Q: What are the two sequences?

A: The target is a bacterial transcriptional regulator of the PadR family: MSLEFILLGLLRRPASGYDLKKFFDEGIGYFWAAELSQIYPTLKRLEKRGWVRSRAAASKRGSGRRVYVTTPAGRRALREWLRGEPQFGDERFAYLAQVYFMDELKDLRQTIRFFGRMRDHFATKLDALRMLDRRWAEADPRYPDDLPTSELHLQLTLRKGLLSLEAHVLWCDEAIRRMGARLPGAKPRRPQPKRAS

The starting binder is a nanobody, numbered sequentially along its chain: QVQLQESGGGLVQAGGSLRLSCAASGTDFRFKKMGWYRQAPGKERELVAGIDTGGNTYYADSVKSRFTISRDNAKNTVYLQMNSLKPEDTAVYYCAAAWWAGPWNPYWGQGTQVTVSS

A model of the two together, with the target as the first chain:
Amino acid sequence: MSLEFILLGLLRRPASGYDLKKFFDEGIGYFWAAELSQIYPTLKRLEKRGWVRSRAAASKRGSGRRVYVTTPAGRRALREWLRGEPQFGDERFAYLAQVYFMDELKDLRQTIRFFGRMRDHFATKLDALRMLDRRWAEADPRYPDDLPTSELHLQLTLRKGLLSLEAHVLWCDEAIRRMGARLPGAKPRRPQPKRAS
Amino acid sequence: QVQLQESGGGLVQAGGSLRLSCAASGTDFRFKKMGWYRQAPGKERELVAGIDTGGNTYYADSVKSRFTISRDNAKNTVYLQMNSLKPEDTAVYYCAAAWWAGPWNPYWGQGTQVTVSS
Repeated sequence: MSLEFILLGLLRRPASGYDLKKFFDEGIGYFWAAELSQIYPTLKRLEKRGWVRSRAAASKRGSGRRVYVTTPAGRRALREWLRGEPQFGDERFAYLAQVYFMDELKDLRQTIRFFGRMRDHFATKLDALRMLDRRWAEADPRYPDDLPTSELHLQLTLRKGLLSLEAHVLWCDEAIRRMGARLPGAKPRRPQPKRAS
Repeated sequence: QVQLQESGGGLVQAGGSLRLSCAASGTDFRFKKMGWYRQAPGKERELVAGIDTGGNTYYADSVKSRFTISRDNAKNTVYLQMNSLKPEDTAVYYCAAAWWAGPWNPYWGQGTQVTVSS
């Protein structure tokens, strides 16, 4: 589970489970979402393996709870994971399976409406990432081409998100246009003179 | 709740120095990218200086070599040392903080006035 290694990376600096939840919500939620119900069991497993260590916050306050930090063994595990091959998840998209079998409905207008709903979903997510991209550019004169390596790797993940969502919206728009042209009563495509070839 | 409080502003003669401080509660500066911004009357807020969690600093051209940003993680405080102050440095100065490993989406302080007289 990649969440374990994400937590090992984040906990190179001490943090509570609540701090980590805020980081997912305010930081990297655009490519990885995580809830407290996933975070705390994962921290428990990491601590059992000796990859993180915790202590009560009685001597120091952040959230007033347990504070976790990645151990030397946890850092070695993280480095080994980073040296490995890229980990592709099983890319299973239920919405593509729905599109694949849409002919069962024998109604192209239903497919067009389905794509409209998908387009709205992707466009909403794209707008959110564009706002983050714009705010970063406004806040840091080094953005994006002069970022230090500590920021560069993070920005690369945002950039991938932007490009991917743009492509999803374009895909929906193209599909809707092509299907619309096939509807009964659609305006006939005007014949155009063909070049001599 | 994250709260940022600036202090150290005031009136100073041109050529003088001030040290601004920004203390935080409700957060840990070790997890934050930090910045100082300023807004002069009738102008937009502009970057003055920033420091990321890797310790890399950056500055607006207008303050480069005169201003120094630093942090004291033990005190949960970020500083702006302002030397060789000019009348054009007159502005309200704001502290800003954002999560270290995310896009810039900052929390803002309330601001502290700096006035540089000739």

Q: Where does the nanobody sit?

A: It spans two stretches of the target. One includes R13 in a loop and the helical K22, F23 and E26. The other includes the helical L132, R135 and W136, a loop containing D140, P141 and R142, and then E151 and L154. All structures and changes in binding here are predicted, not measured. Each step is compared with the baseline, the best design so far.

Q: By your best estimate, does D52H/P103W strengthen, weaken or preserve binding?

A: Weakens it, by this estimate. The binder's D52, in CDR2, forms a salt bridge with target R142, while P103 in CDR3 rests against target Y30, L132 and W136. The variant has no reliable pose. Tryptophan may crowd the space that proline fills, but the two substitutions cannot be separated.

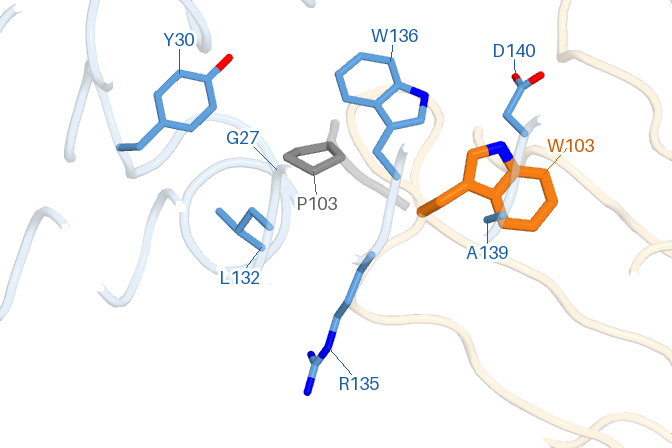
P103W laid onto the baseline pose near target Y30, L132 and W136, with the old side chain gray, the new one orange and target residues blue. The close-ups each come from a single predicted structure, whose polar contacts are dashed; the text follows the consensus of the predictions, so the two can differ.

Q: Does N56S/Y58S strengthen or weaken the complex?

A: It is predicted to weaken it. In CDR2, N56 only grazes the target, but Y58 lies against target D140, P141 and R142. No dependable pose emerges. Losing that broad ring is a plausible cause, since serine covers much less surface.

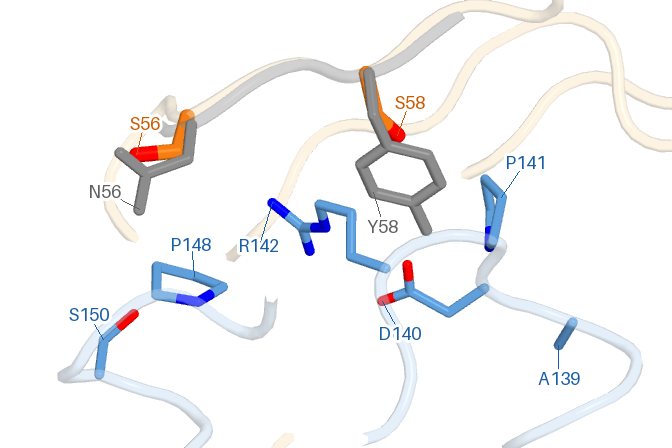
N56S/Y58S laid onto the baseline pose near target D140, P141, R142 and P148.

Q: Would D52S/Y107H bind better or worse than the baseline?

A: Neither; it is expected to be about the same. The binder loses D52's salt bridge to target R142 and the hydrogen bond from Y107, in CDR3, to target E26. Neither replacement makes a lasting contact. D52 also sits near the like charge of target E151, so removing it may relieve some repulsion. The baseline stays.

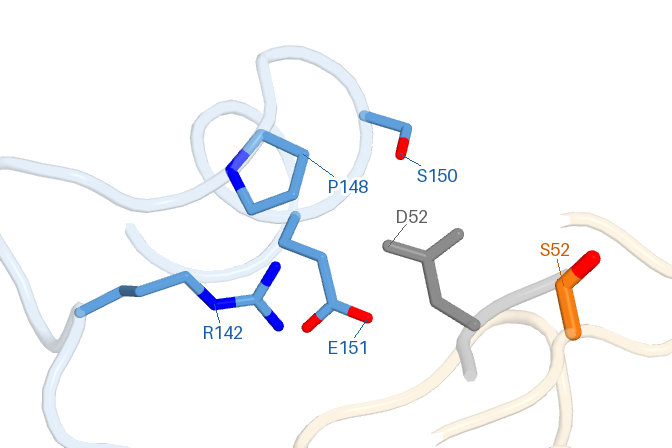
D52S near target R142, S150 and E151.

Q: Will W100T let the binder engage the target more strongly?

A: No, less strongly in the prediction. The binder's W100, in CDR3, only brushes target L10, R12, R13 and E151, yet threonine leaves the pose uncertain. Such light contacts hardly explain the loss; perhaps a large ring helps shape the loop.

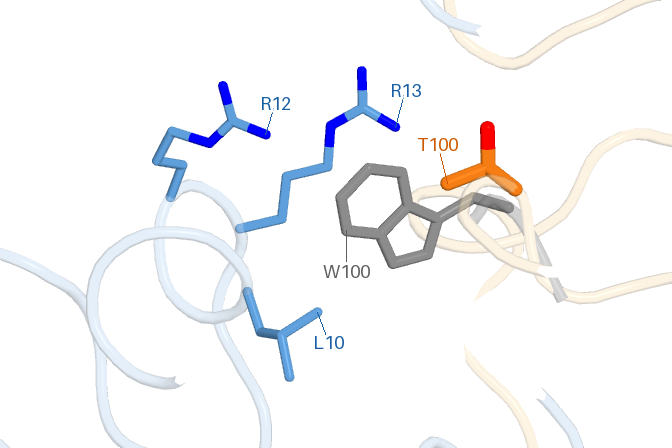
W100T near target L10, R12 and R13.

Q: In which direction does K33I/D52I push binding?

A: Sharply downward, as modelled. The binder's K33, in CDR1, pairs with target E151, and D52 with target R142. Isoleucines can form neither salt bridge, and no convincing pose remains. Because an earlier variant does without D52, suspicion falls on losing K33 or on placing two hydrophobic groups among charges.

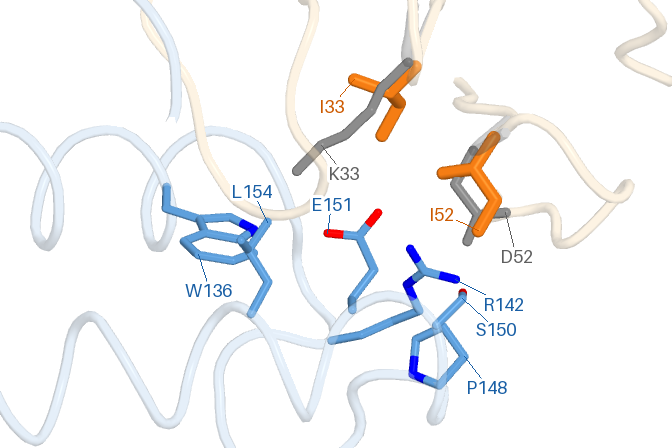
K33I/D52I laid onto the baseline pose near target R142, E151 and L154.

Q: What is your estimate for Y58R/A101D: stronger, weaker or unchanged?

A: Weaker, by this estimate, with no settled pose. The binder gives up Y58's ring on the target's P141 loop and A101's contact, from CDR3, with target F23. Arginine may be a poor substitute for that flat surface, though the aspartate could also contribute.

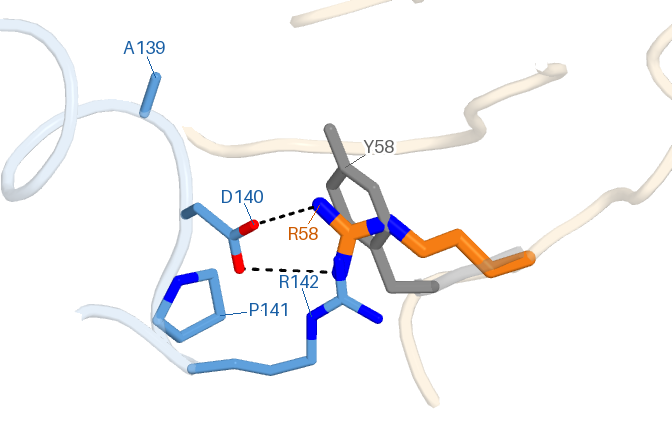
Y58R near target D140, P141 and R142.

Q: Does F31R/Y58K strengthen or weaken the complex?

A: It is predicted to weaken it greatly, leaving no trustworthy pose. The binder's F31, in CDR1, lies against target R13 and A15. Both it and Y58 trade a ring for a positive charge beside a target arginine, so lost packing and repulsion could both matter.

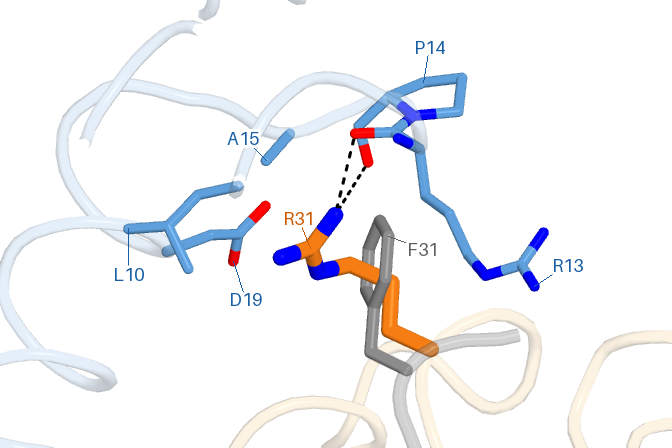
F31R near target R13, P14 and A15.

Q: Would W100F/A101E bind better or worse than the baseline?

A: Worse, in the prediction. The binder's lightly engaged W100 shrinks, and A101, against target F23, becomes longer and charged. With the pose unresolved, there are no new contacts to show which substitution is responsible.

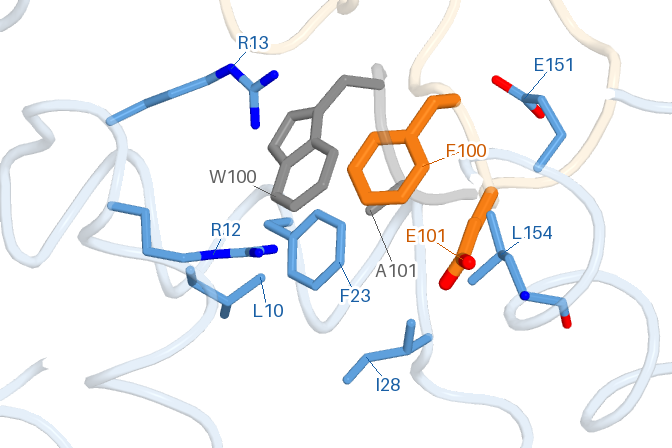
W100F/A101E laid onto the baseline pose near target L10, R13 and F23.

Q: Will Y58D/A101S let the binder engage more strongly?

A: No, less strongly as computed, and without a reliable pose. Serine is a modest change beside target F23. Aspartate at binder position 58 might pair with target R142, but it also neighbors target D140 and lacks the ring, making it the likelier cause.

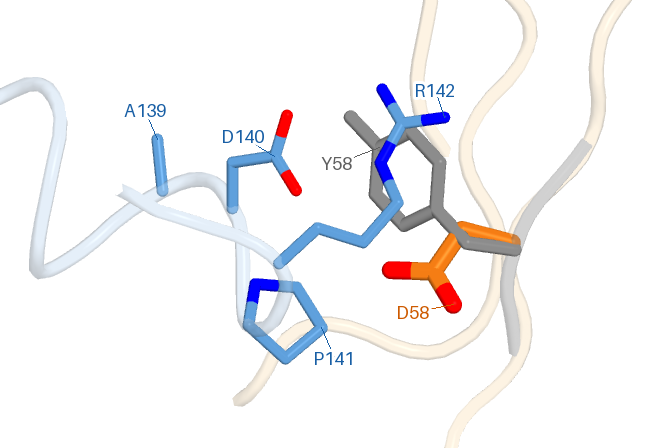
Y58D laid onto the baseline pose near target D140, P141 and R142.

Q: Which way does K33Y/N56Q push binding?

A: Downward, by prediction, and the pose is uncertain. The binder's N56 has little contact to lose, whereas tyrosine cannot reproduce K33's salt bridge with target E151. That suggests a positive charge is useful at position 33, without isolating its effect.

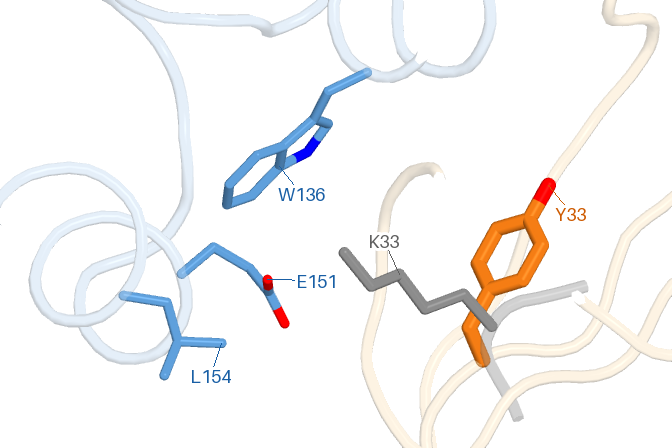
K33Y near target W136, E151 and L154.

Q: Would you estimate that Y107N strengthens, weakens or preserves binding?

A: Preserves it, by this estimate. The binder's hydrogen bond to target E26 from this position disappears, and asparagine finds no steady partner. As with the earlier histidine, that bond seems dispensable. The starting design remains the baseline.

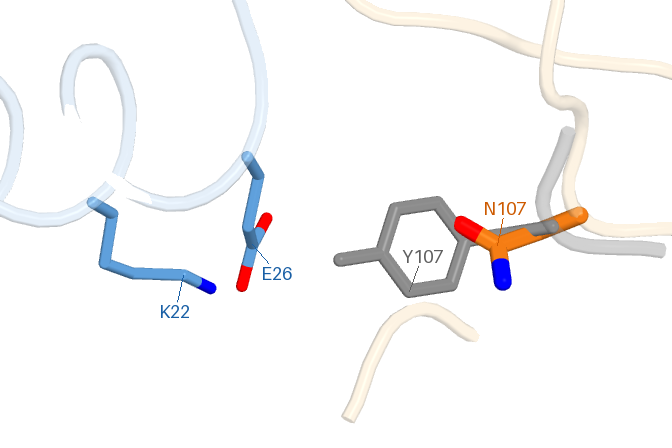
Y107N near target K22 and E26.

Q: Does A101E/W104L strengthen or weaken the complex?

A: It is predicted to strengthen it, and both substitutions carry forward. The pose shifts: the binder's E101 leaves target F23, forms a salt bridge with target R13 and touches E151. In CDR3, W104 lies against target R135, W136 and A139, while its replacement only skims R135. The binder's K33 also gains a salt bridge with target D140. The new charge pairs may help, but A101E fares worse alongside W100F, so its value seems to depend on context.

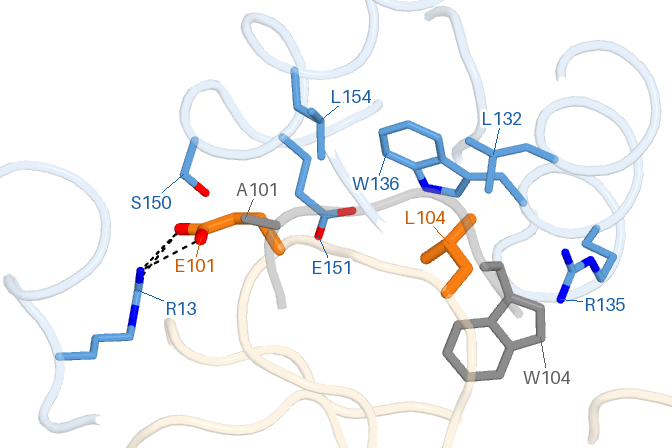
A101E/W104L near target R13, R135, W136 and E151.

Q: Would L104Y bind better or worse than this baseline?

A: Far worse, as modelled. Tyrosine reaches target W136 and A139, touching more than leucine does. Elsewhere the binder's W100 loses target F23, and E101 loses target E151 but gains a salt bridge with target R12. These exchanges do not clearly explain so large a drop.

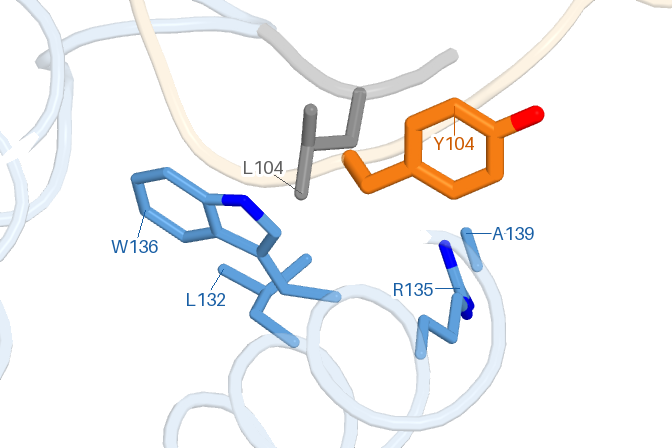
L104Y near target R135, W136 and A139.

Q: Will F31D/Y58E let the binder engage more strongly?

A: No, much less strongly in the prediction, with no dependable pose. The binder loses F31's packing on target R13 and P14, and Y58's on the P141 loop. Negative charges fare badly here just as positive ones do, suggesting that the rings matter more than matching the nearby arginines.

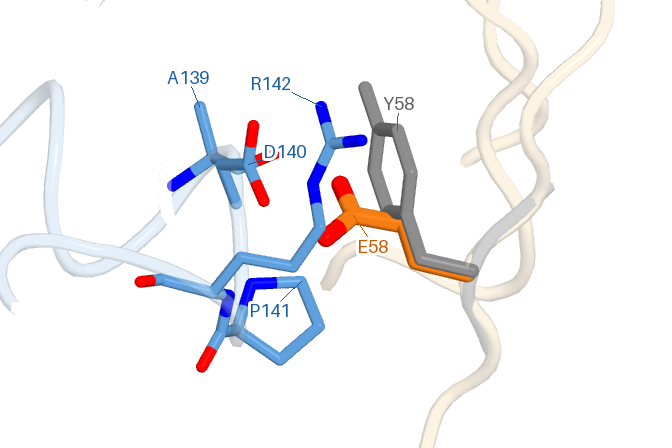
Y58E laid onto the baseline pose near target D140, P141 and R142.

Q: In which direction does G102L push binding?

A: Upward, as computed, and it joins the baseline. The binder's G102, in CDR3, scarcely reaches target L154. Leucine settles against target G27, W136 and L154, touching both stretches of the site. The gain belongs to this substitution alone, probably because it fills a hydrophobic gap that glycine leaves open.

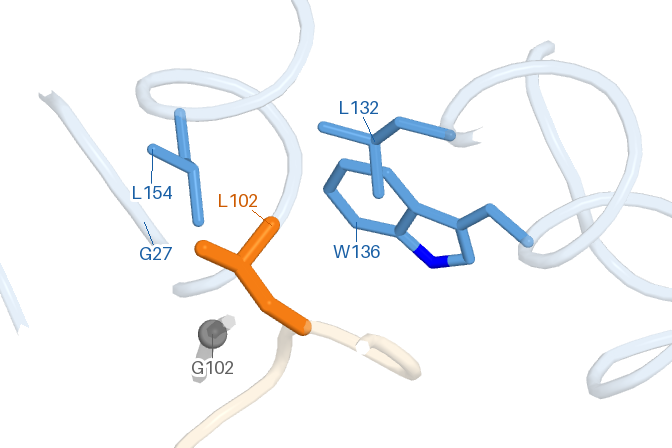
G102L near target G27, W136 and L154.

Q: By your estimate, does W100F alone strengthen, weaken or preserve binding?

A: Preserves it, by this estimate. The binder's W100 now lies against target L10, R13 and F23; phenylalanine keeps L10 and F23. The binder's Y107 also loses a hydrogen bond to target K22. A smaller ring appears sufficient in this setting, but the baseline keeps tryptophan.

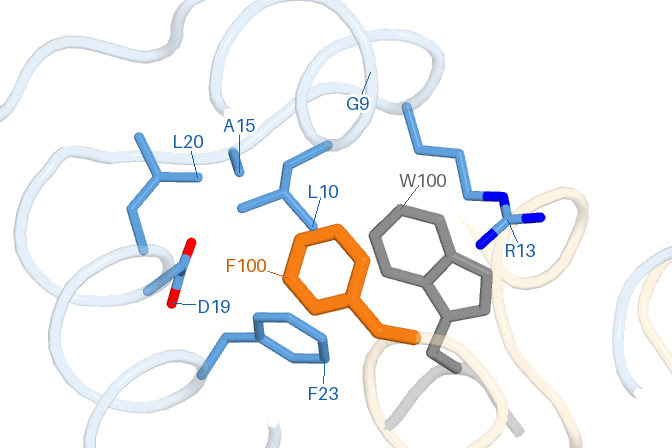
W100F near target L10, R13 and F23.

Q: Does K33R/L104W strengthen or weaken the complex?

A: It is predicted to strengthen it, and both are kept. The binder's R33 retains the salt bridge to target E151, shedding lysine's pairing with target D140 and its closeness to the positive R142. Where L104 touches target L132, the restored tryptophan covers target G27, L132, R135 and W136 and hydrogen-bonds to the E26 backbone. The binder's W100 shifts to target L154 and the S150 backbone. Either substitution could supply the gain, and the tyrosine result suggests that a ring at 104 is not enough by itself.

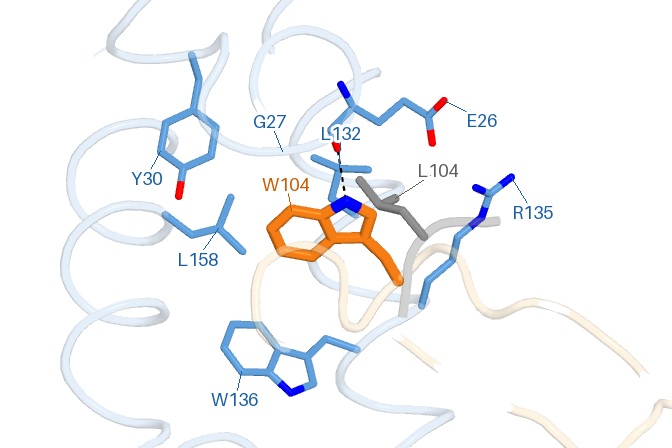
L104W near target E26, G27, L132, R135 and W136.

Q: Which design is best overall?

A: This last one, which differs from the start by K33R/A101E/G102L. It has a confidently modelled interface and is predicted to bind far better than the starting design.

Its sequence is: QVQLQESGGGLVQAGGSLRLSCAASGTDFRFKRMGWYRQAPGKERELVAGIDTGGNTYYADSVKSRFTISRDNAKNTVYLQMNSLKPEDTAVYYCAAAWWELPWNPYWGQGTQVTVSS

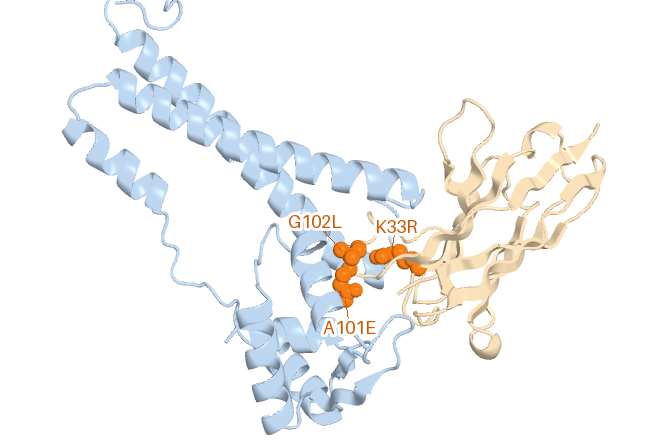
The whole final complex, with the target pale blue, the binder pale orange and the side chains that differ from the start as orange spheres.

Q: What does this target want from a binder?

A: The predictions favor a CDR3 that lays hydrophobic side chains across both stretches of the site. Leucine at binder position 102 has the clearest individual support, and finishes against target K22, F23 and E26. Around it, the binder's W99 covers target D19 and F23, P103 meets target W136 and L154, and W104 covers the helix bearing L132 and R135. Position 100 seems to need a large ring. E101 ends up against target L10 and F23, so its earlier salt bridge may not be essential.

Outside CDR3, the predictions favor a positive residue at 33 facing target E151, and aromatic rings at 31 and 58 against the loops containing target P14 and P141, although these positions change only in paired substitutions. Positions 52 and 107 appear more tolerant.

They argue against exchanging those two rings for charged or small polar side chains, removing the charge at 33, and placing threonine at 100 or tyrosine at 104.